Antibody Fv designs against the toxin YoeB

The target is toxin YoeB from a Candidatus Uhrbacteria bacterium.

Target sequence: MPPEILRITEKKHIIPYLEARQLMQQYEKVKAQLLSGDTFRTSFKELNPQNSGIWSFRINKQFRAHSIFNGNTLRVYKIDNHQ

Starting Fv, numbered sequentially along each chain: VH: EVQLVESGGGLVKPGGSLKLSCAASGFTLSKFMMSWVRQSPEKRLEWVAEVSGDGSFTYYPDTLTGRFTISRDNAKNTLYLEMTSLRSEDTAMYYCASYRYWTQYWGQGTLVTVSA VL: DIVMTQSPSSLAVSVGEKVTMSCRSSQSLLDDDGTNDDLAWFQQKPGQSPKMLIYWASTRYSGVPDRFTGSGSGTDFTLTISSVQAEDLAVYYCKQFKDNYTFGGGTKLEIK

Here is the predicted structure of the unmutated complex.
Amino acid sequence: MPPEILRITEKKHIIPYLEARQLMQQYEKVKAQLLSGDTFRTSFKELNPQNSGIWSFRINKQFRAHSIFNGNTLRVYKIDNHQ
Amino acid sequence: EVQLVESGGGLVKPGGSLKLSCAASGFTLSKFMMSWVRQSPEKRLEWVAEVSGDGSFTYYPDTLTGRFTISRDNAKNTLYLEMTSLRSEDTAMYYCASYRYWTQYWGQGTLVTVSA
Amino acid sequence: DIVMTQSPSSLAVSVGEKVTMSCRSSQSLLDDDGTNDDLAWFQQKPGQSPKMLIYWASTRYSGVPDRFTGSGSGTDFTLTISSVQAEDLAVYYCKQFKDNYTFGGGTKLEIK
């Protein structure tokens, strides 16, 4: 069971990456959904192997975020382009 | 102790309206996505509506769009389902439920009967 | 809508016996990135609301006994109870969460 997400933060390059690809509106929507506990529509899941500590969530059909917990803070460190 | 208690069910004629309530205790409702799920007399389960913790996102199955409205009042720790233009096929036990990071809470249901 | 079909509709077994039940979807439930099947199993005991047992086809929800095992992928899924207990008397539902949410018709498990 993951910790409760109280805050979402990003490594310094994440926001510029998203801005350059016009993804900020979709990303802000997904963050709001995660903060309300949406597991299904955001596809929020721990990546394999079991107990990796790496959590993925969907921004859209093409882009996913990879993140890790520090306490109740979910820190996004990578945007994966699944194309 | 966590509890979800539905109320507002009853007997109503076709074309009528009802507003169901789901009162939460033992947890803060605003931290949870909340859903309504109904179970027919034939025991078929059907998801009816869902709303985000702050109320900013609502979701409905395509087949029910326009007749049912989910809402929440976080100050009262209460979830609502407003149902209009009711039909006999809407007869069911209506449950409120929450799923947060695979944590689940369910109420015991409130019965809605739509009959002439 | 994704149609979920469960079989059998009911079965009866003795305590200690193994039970299998199946769930089939009209479309693949493998998620868009190909990592998990968006399928859950629920248990509803008489007079109670449903409770999640399994998610992502095979991951047991917290506190679910080891005797409950989910398996399968794509469109064909199985719930197995390895040694049925008296308290396992229930209706079991599969549910997809890939596109909207739809449930199967349920499998009623009775104890002889």

Every structure and binding effect described here is a computed prediction, not a measurement.

1. Heavy-chain Y99→R changes a CDR-H3 tyrosine that only grazes target G37. The variant ranks higher than the start and becomes the best design so far. The arginine forms a salt bridge with target D38 and packs against target F40. Pairing with that acid probably outweighs the cost of bringing a positive charge near target R41.

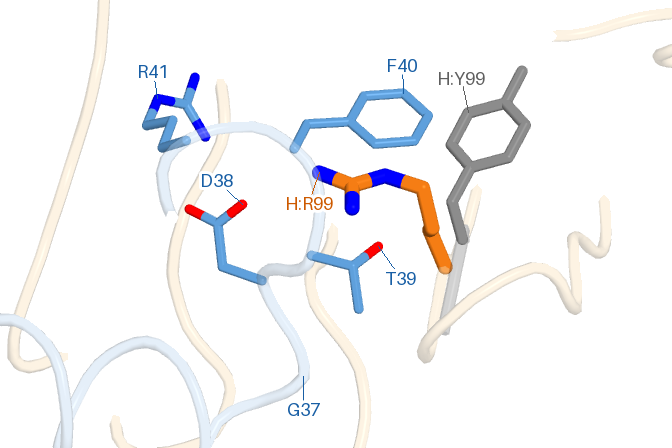
Heavy-chain Y99→R with target D38, F40 and R41, showing the old side chain in gray, the new one in orange and target residues in blue. Here and below, any dashes link polar atoms that lie close in one sampled model; the text goes by what most predictions agree on, which may be fewer bonds.

2. Heavy-chain Y59→F and Y101→F each remove a hydroxyl. Y59, in CDR-H2, hydrogen-bonds to target Q33 and lies against target R41. Y101, in CDR-H3, packs on target E4, I5 and T39 and hydrogen-bonds to the target backbone at I5 and G37. The pair is predicted to be damaging and is dropped. No reliable pose emerges. Phenylalanine cannot make side-chain hydrogen bonds, which could matter at either position.

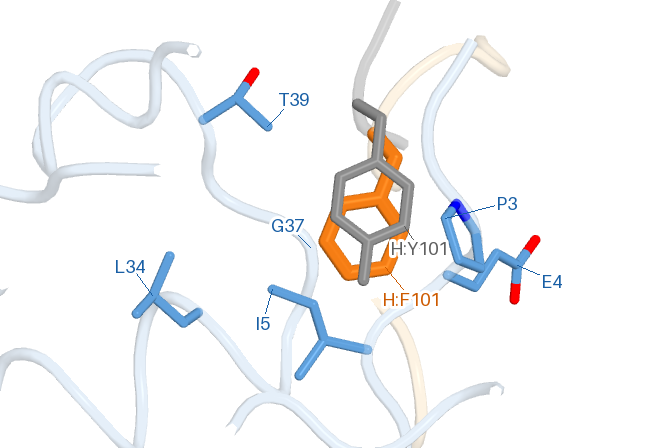
Heavy-chain Y101→F with target E4, I5, G37 and T39.

3. Heavy-chain S56→T, F57→L and T103→K come together. In CDR-H2, S56 has no lasting contact and F57 rests on target helix residues K29, A32 and Q33, while T103 in CDR-H3 brushes target M1. The set is predicted to be tolerated, ranking about level with the best design so far, and is not kept. T56 stays out of contact, and L57 keeps K29 and Q33 but loses A32. K103 forms a salt bridge with target E4 as heavy-chain K31 loses its own, so gains and losses may cancel.

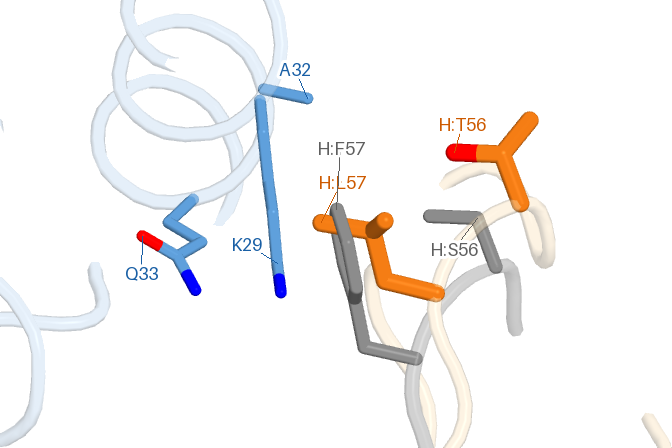
Heavy-chain F57→L and S56→T with target K29, A32 and Q33.

4. Heavy-chain Y59→R replaces the tyrosine that meets target Q33 and R41, and light-chain D32→S replaces a CDR-L1 aspartate at the fringe of target R58, K61 and H82. This variant ranks far lower than the best design so far. Without a dependable pose, the cause is uncertain, though an arginine at 59 would put like charge beside target R41.

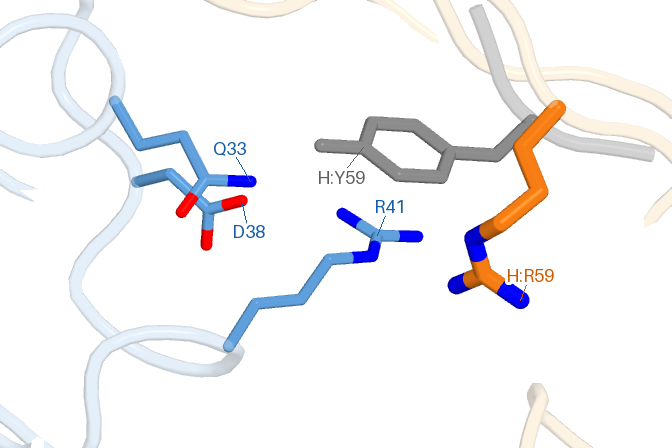
Heavy-chain Y59→R, laid onto the earlier design's pose, with target Q33, D38 and R41.

5. Heavy-chain Y59→T is paired with light-chain N36→Q. The tyrosine contacts target Q33 and R41, whereas the CDR-L1 asparagine only skims target K45. Together the edits are predicted to be very harmful. The complex has no convincing pose. Threonine has a hydroxyl but is probably too short to stand in for tyrosine, although the light-chain edit may also contribute.

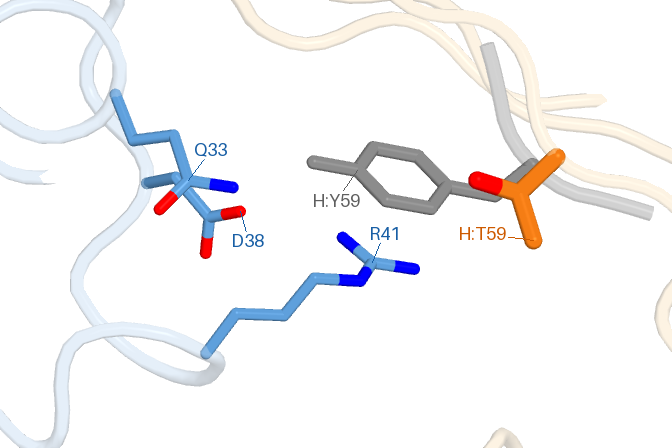
Heavy-chain Y59→T, laid onto the earlier design's pose, with target Q33, D38 and R41.

6. Heavy-chain E50→I alters a CDR-H2 glutamate that forms a salt bridge with target R41, and light-chain F97→Y adds a hydroxyl to a CDR-L3 ring lying against target F40. The combination is predicted to be severely damaging. No trustworthy pose is found. Leaving R41 without its acidic partner is a plausible cause, but neither edit is tested alone.

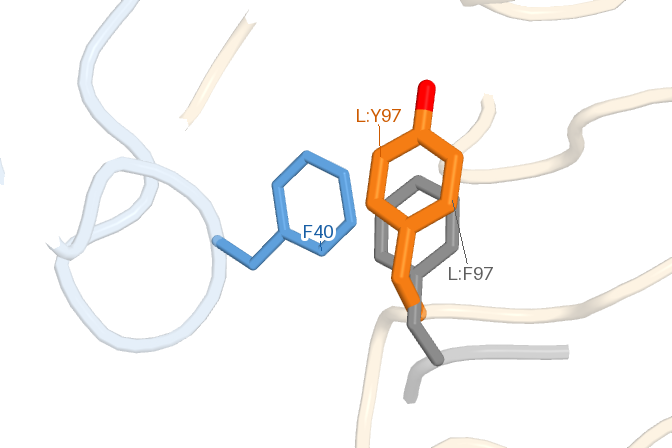
Light-chain F97→Y, laid onto the earlier design's pose, with target F40.

7. Heavy-chain M33→L, in CDR-H1, joins light-chain D32→S and F97→Y. The methionine packs on target D38, the aspartate lightly touches target R58, K61 and H82, and the phenylalanine meets target F40. The variant ranks higher, and all three edits pass into the best design so far. L33 covers target G37 as well as D38, S32 hydrogen-bonds to the backbone of target K61 and contacts target H82, and Y97 stays on F40. Elsewhere, light-chain D38 gains a salt bridge with target R58. A closer overall fit may explain the gain, which cannot be assigned to one edit. The result also points to the heavy-chain edits as the likelier problems in variants 4 and 6.

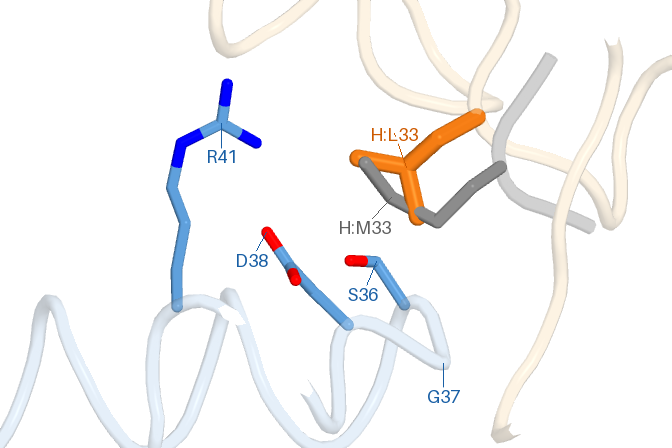
Heavy-chain M33→L with target S36, G37, D38 and R41.

8. Heavy-chain W102→L replaces a CDR-H3 tryptophan that packs against target M1, P2, T39, F40, F44 and W55 and hydrogen-bonds to T39. The edit is predicted to be harmful and is discarded. Leucine makes no persistent contact, and heavy-chain R99 and R100 lose their salt bridges to target D38 and E4. A smaller aliphatic side chain apparently cannot span this broad, largely hydrophobic patch.

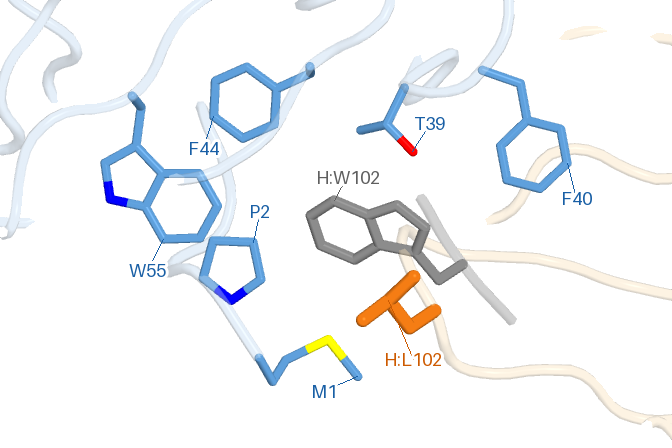
Heavy-chain W102→L with target M1, P2, T39, F40, F44 and W55.

9. Heavy-chain W102→Y changes the same tryptophan, alongside light-chain N36→S. The asparagine by now hydrogen-bonds to target S43 and lies against target K45. The pair is predicted to be advantageous and gives the new best design so far. Y102 retains the packing on target M1, P2, T39 and F40 and hydrogen-bonds to the backbone of target F44, while light-chain S36 hydrogen-bonds to K45. Unlike leucine, tyrosine offers a flat ring and a polar tip, which probably suit this patch, but either edit could supply the gain.

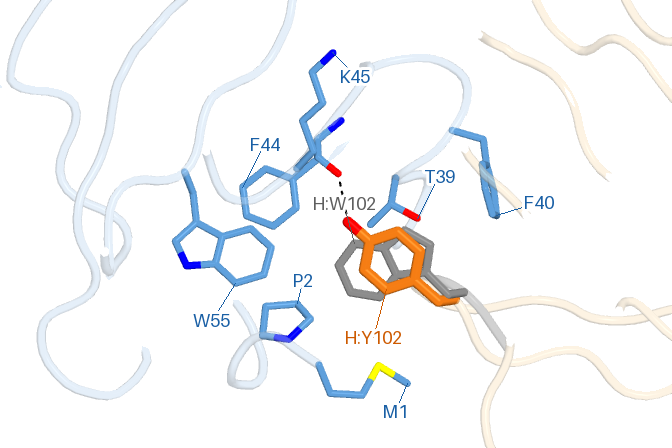
Heavy-chain W102→Y with target M1, P2, T39, F40 and F44.

10. Light-chain D31→I replaces a CDR-L1 aspartate that hydrogen-bonds to target S43 and forms salt bridges with target K45, R58 and R64. The variant ranks far below the best design so far. It yields no reliable pose. Isoleucine has neither charge nor a hydrogen-bonding side chain, so it likely leaves this basic cluster short of a central partner.

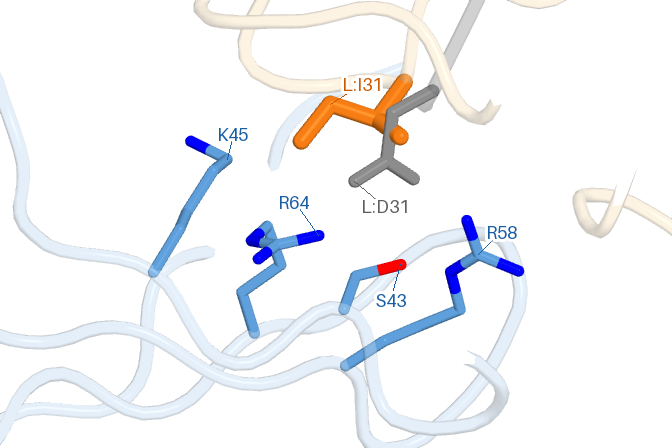
Light-chain D31→I with target S43, K45, R58 and R64.

11. Heavy-chain Y59→D puts a short acid in place of the ring that contacts target Q33 and R41. The edit is predicted to be highly damaging. No pose can be assigned with confidence. An acid might seem a match for R41, but it evidently cannot replace the tyrosine's reach and packing, and it could repel target D38.

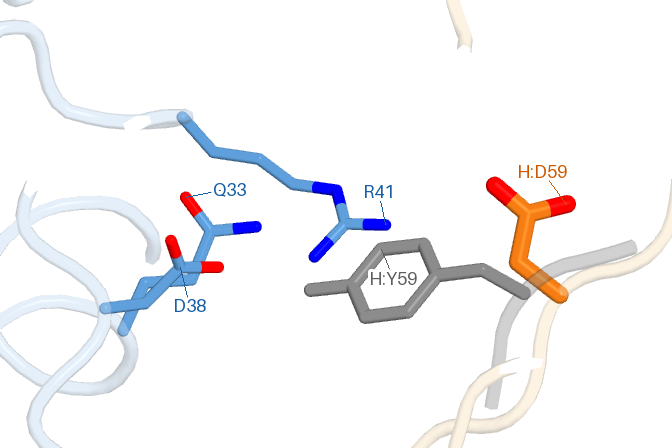
Heavy-chain Y59→D, laid onto the earlier design's pose, with target Q33, D38 and R41.

12. Light-chain D31→I is combined with light-chain D38→K, also in CDR-L1. D31 engages target S43, K45, R58 and R64, and D38 pairs with R58. The variant ranks lower and is set aside, although the drop is smaller than with D31→I alone. I31 makes only glancing contacts. K38 hydrogen-bonds to target S43 and the backbone of target F40, but sits close to the like charge of R58. Those new bonds may partly offset the loss of acids facing the basic cluster.

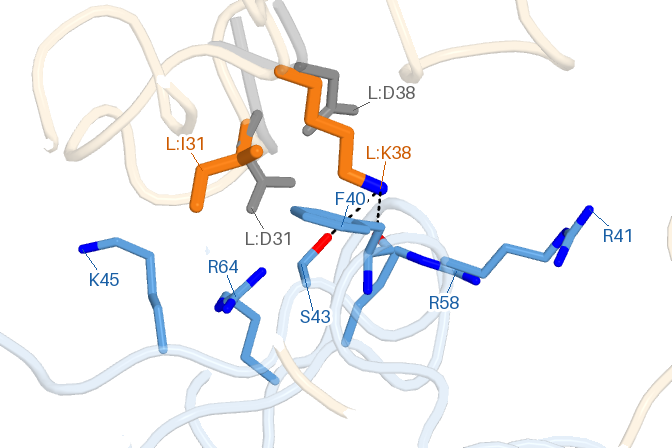
Light-chain D31→I and D38→K with target F40, S43, K45, R58 and R64.

13. Heavy-chain F32→Y and T103→R accompany light-chain D31→I. F32, in CDR-H1, has no stable contact, T103 grazes target M1, and D31 pairs with target K45, R58 and R64. The set is predicted to be very harmful. There is no dependable pose. D31→I alone causes a similarly large drop, so little can be learned about the heavy-chain edits except that they do not make up for it.

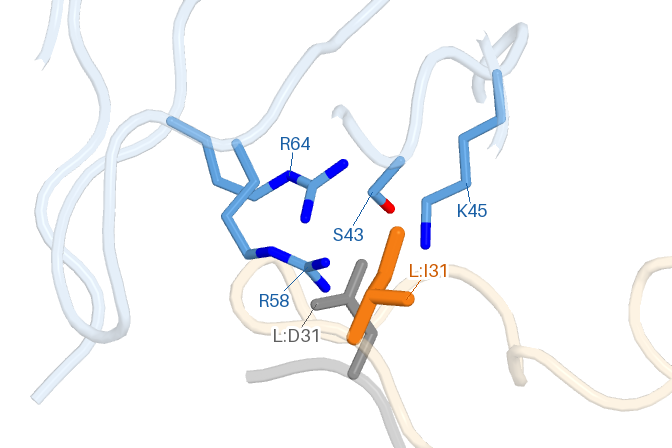
Light-chain D31→I, laid onto the earlier design's pose, with target S43, K45, R58 and R64.

14. Heavy-chain Y59→A trims the side chain that meets target Q33 and R41 down to a methyl group. This ranks far lower than the best design so far. A convincing pose is again absent. Because alanine adds neither charge nor bulk, the result suggests that the tyrosine's own contacts matter.

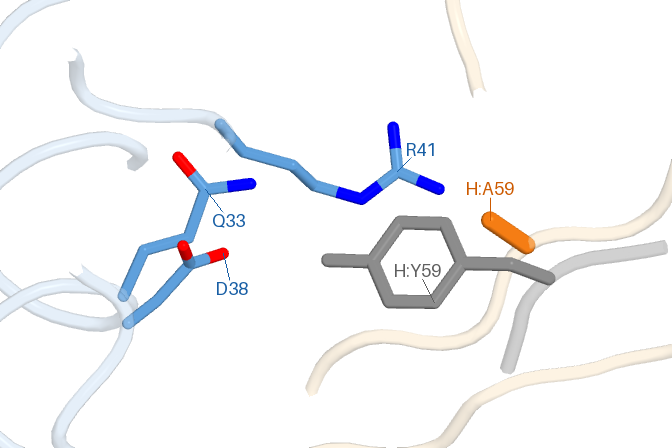
Heavy-chain Y59→A with target Q33, D38 and R41.

15. Heavy-chain R100→S comes with light-chain Y55→V. The CDR-H3 arginine forms a salt bridge with target E4 and hydrogen-bonds to the backbone of target S36, while the framework tyrosine packs on target F40. The edits are predicted to be damaging and are not kept. V55 still touches F40, but S100 has no lasting contact, and neighbouring heavy-chain Y101 loses its contacts with target E4, I5 and the G37 backbone. A loosened CDR-H3 is a likely explanation, though the smaller side chain at 55 may share the cost.

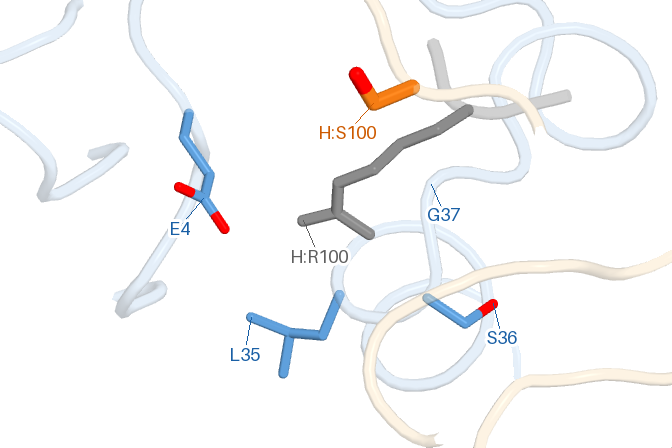
Heavy-chain R100→S with target E4, L35, S36 and G37.

16. Heavy-chain E50→D shortens the acid that pairs with target R41 and lies near target D38. Light-chain Y101→D replaces a CDR-L3 tyrosine that hydrogen-bonds to R41. The variant ranks much lower than the best design so far. Both aspartates form salt bridges with R41, while heavy-chain R99 loses its bridge to target D38 and heavy-chain F57 leaves target Q33. These contacts do not fully explain so large a drop, but extra charge pairing at R41 evidently does not guarantee a better fit.

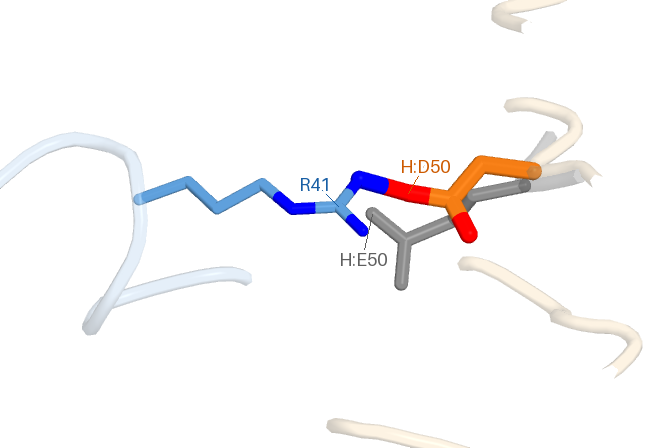
Heavy-chain E50→D with target R41, the old binder laid onto the new pose.

17. Heavy-chain Y59→W enlarges the ring at target Q33 and R41, and light-chain Y97→H changes a ring that rests on target F40. The pair is predicted to be strongly harmful and is dropped. W59 packs on target K29, Q33 and R41 without the hydrogen bond to Q33, and H97 remains on F40. Heavy-chain Y101 and Y102 lose hydrogen bonds to target T39 and F44. The bulkier ring may shift the binder, though the histidine's part cannot be separated out.

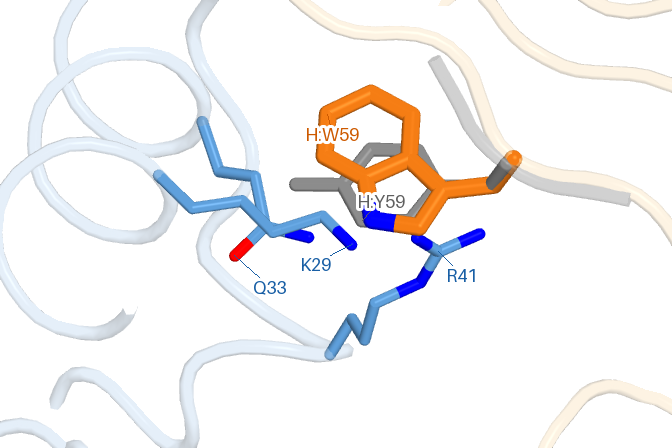
Heavy-chain Y59→W with target K29, Q33 and R41, the old binder laid onto the new pose.

The best design overall is variant 9, carrying heavy-chain M33→L, Y99→R and W102→Y and light-chain D32→S, N36→S and F97→Y. It ranks far higher than the start, and its predicted interface is moderately confident.

Final sequence: VH: EVQLVESGGGLVKPGGSLKLSCAASGFTLSKFLMSWVRQSPEKRLEWVAEVSGDGSFTYYPDTLTGRFTISRDNAKNTLYLEMTSLRSEDTAMYYCASRRYYTQYWGQGTLVTVSA VL: DIVMTQSPSSLAVSVGEKVTMSCRSSQSLLDSDGTSDDLAWFQQKPGQSPKMLIYWASTRYSGVPDRFTGSGSGTDFTLTISSVQAEDLAVYYCKQYKDNYTFGGGTKLEIK

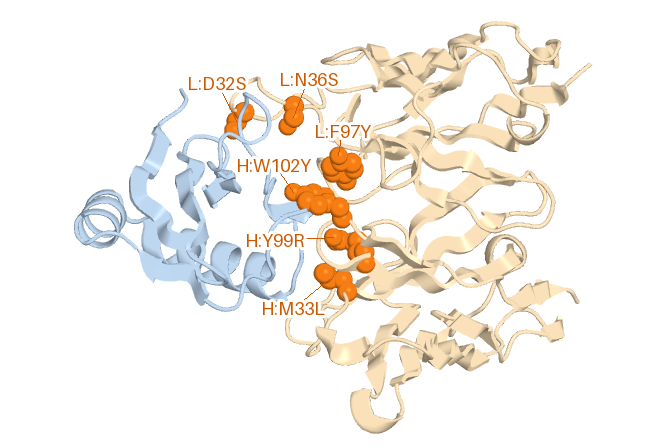
The whole final complex, with the target in pale blue, the binder in pale orange and side chains that differ from the start as orange spheres.

The predictions favor a binder that matches the target's charges locally. The basic cluster of target K45, R58 and R64 calls for acids in CDR-L1, most clearly light-chain D31, supported by D33 and D38, with serines fitting at light-chain 32 and 36. Target D38 and E4 are met by heavy-chain R99 and R100, and target R41 by heavy-chain E50 and light-chain Y101.

The predictions also favor well-placed rings. Tyrosine is preferred at heavy-chain 59, against target Q33 and R41, where every variant with a replacement ranks lower. Heavy-chain 102 suits tyrosine or tryptophan over target M1, P2, T39 and F40, and heavy-chain Y101 holds the target backbone at I5 and G37. Light-chain M52, Y55, W56 and Y97 surround target F40. The changes to avoid are a hydrophobic residue at light-chain 31, an aliphatic one at heavy-chain 102 and the loss of heavy-chain Y59. On evidence from combined edits only, it also seems best to avoid shortening or neutralizing heavy-chain E50 and R100.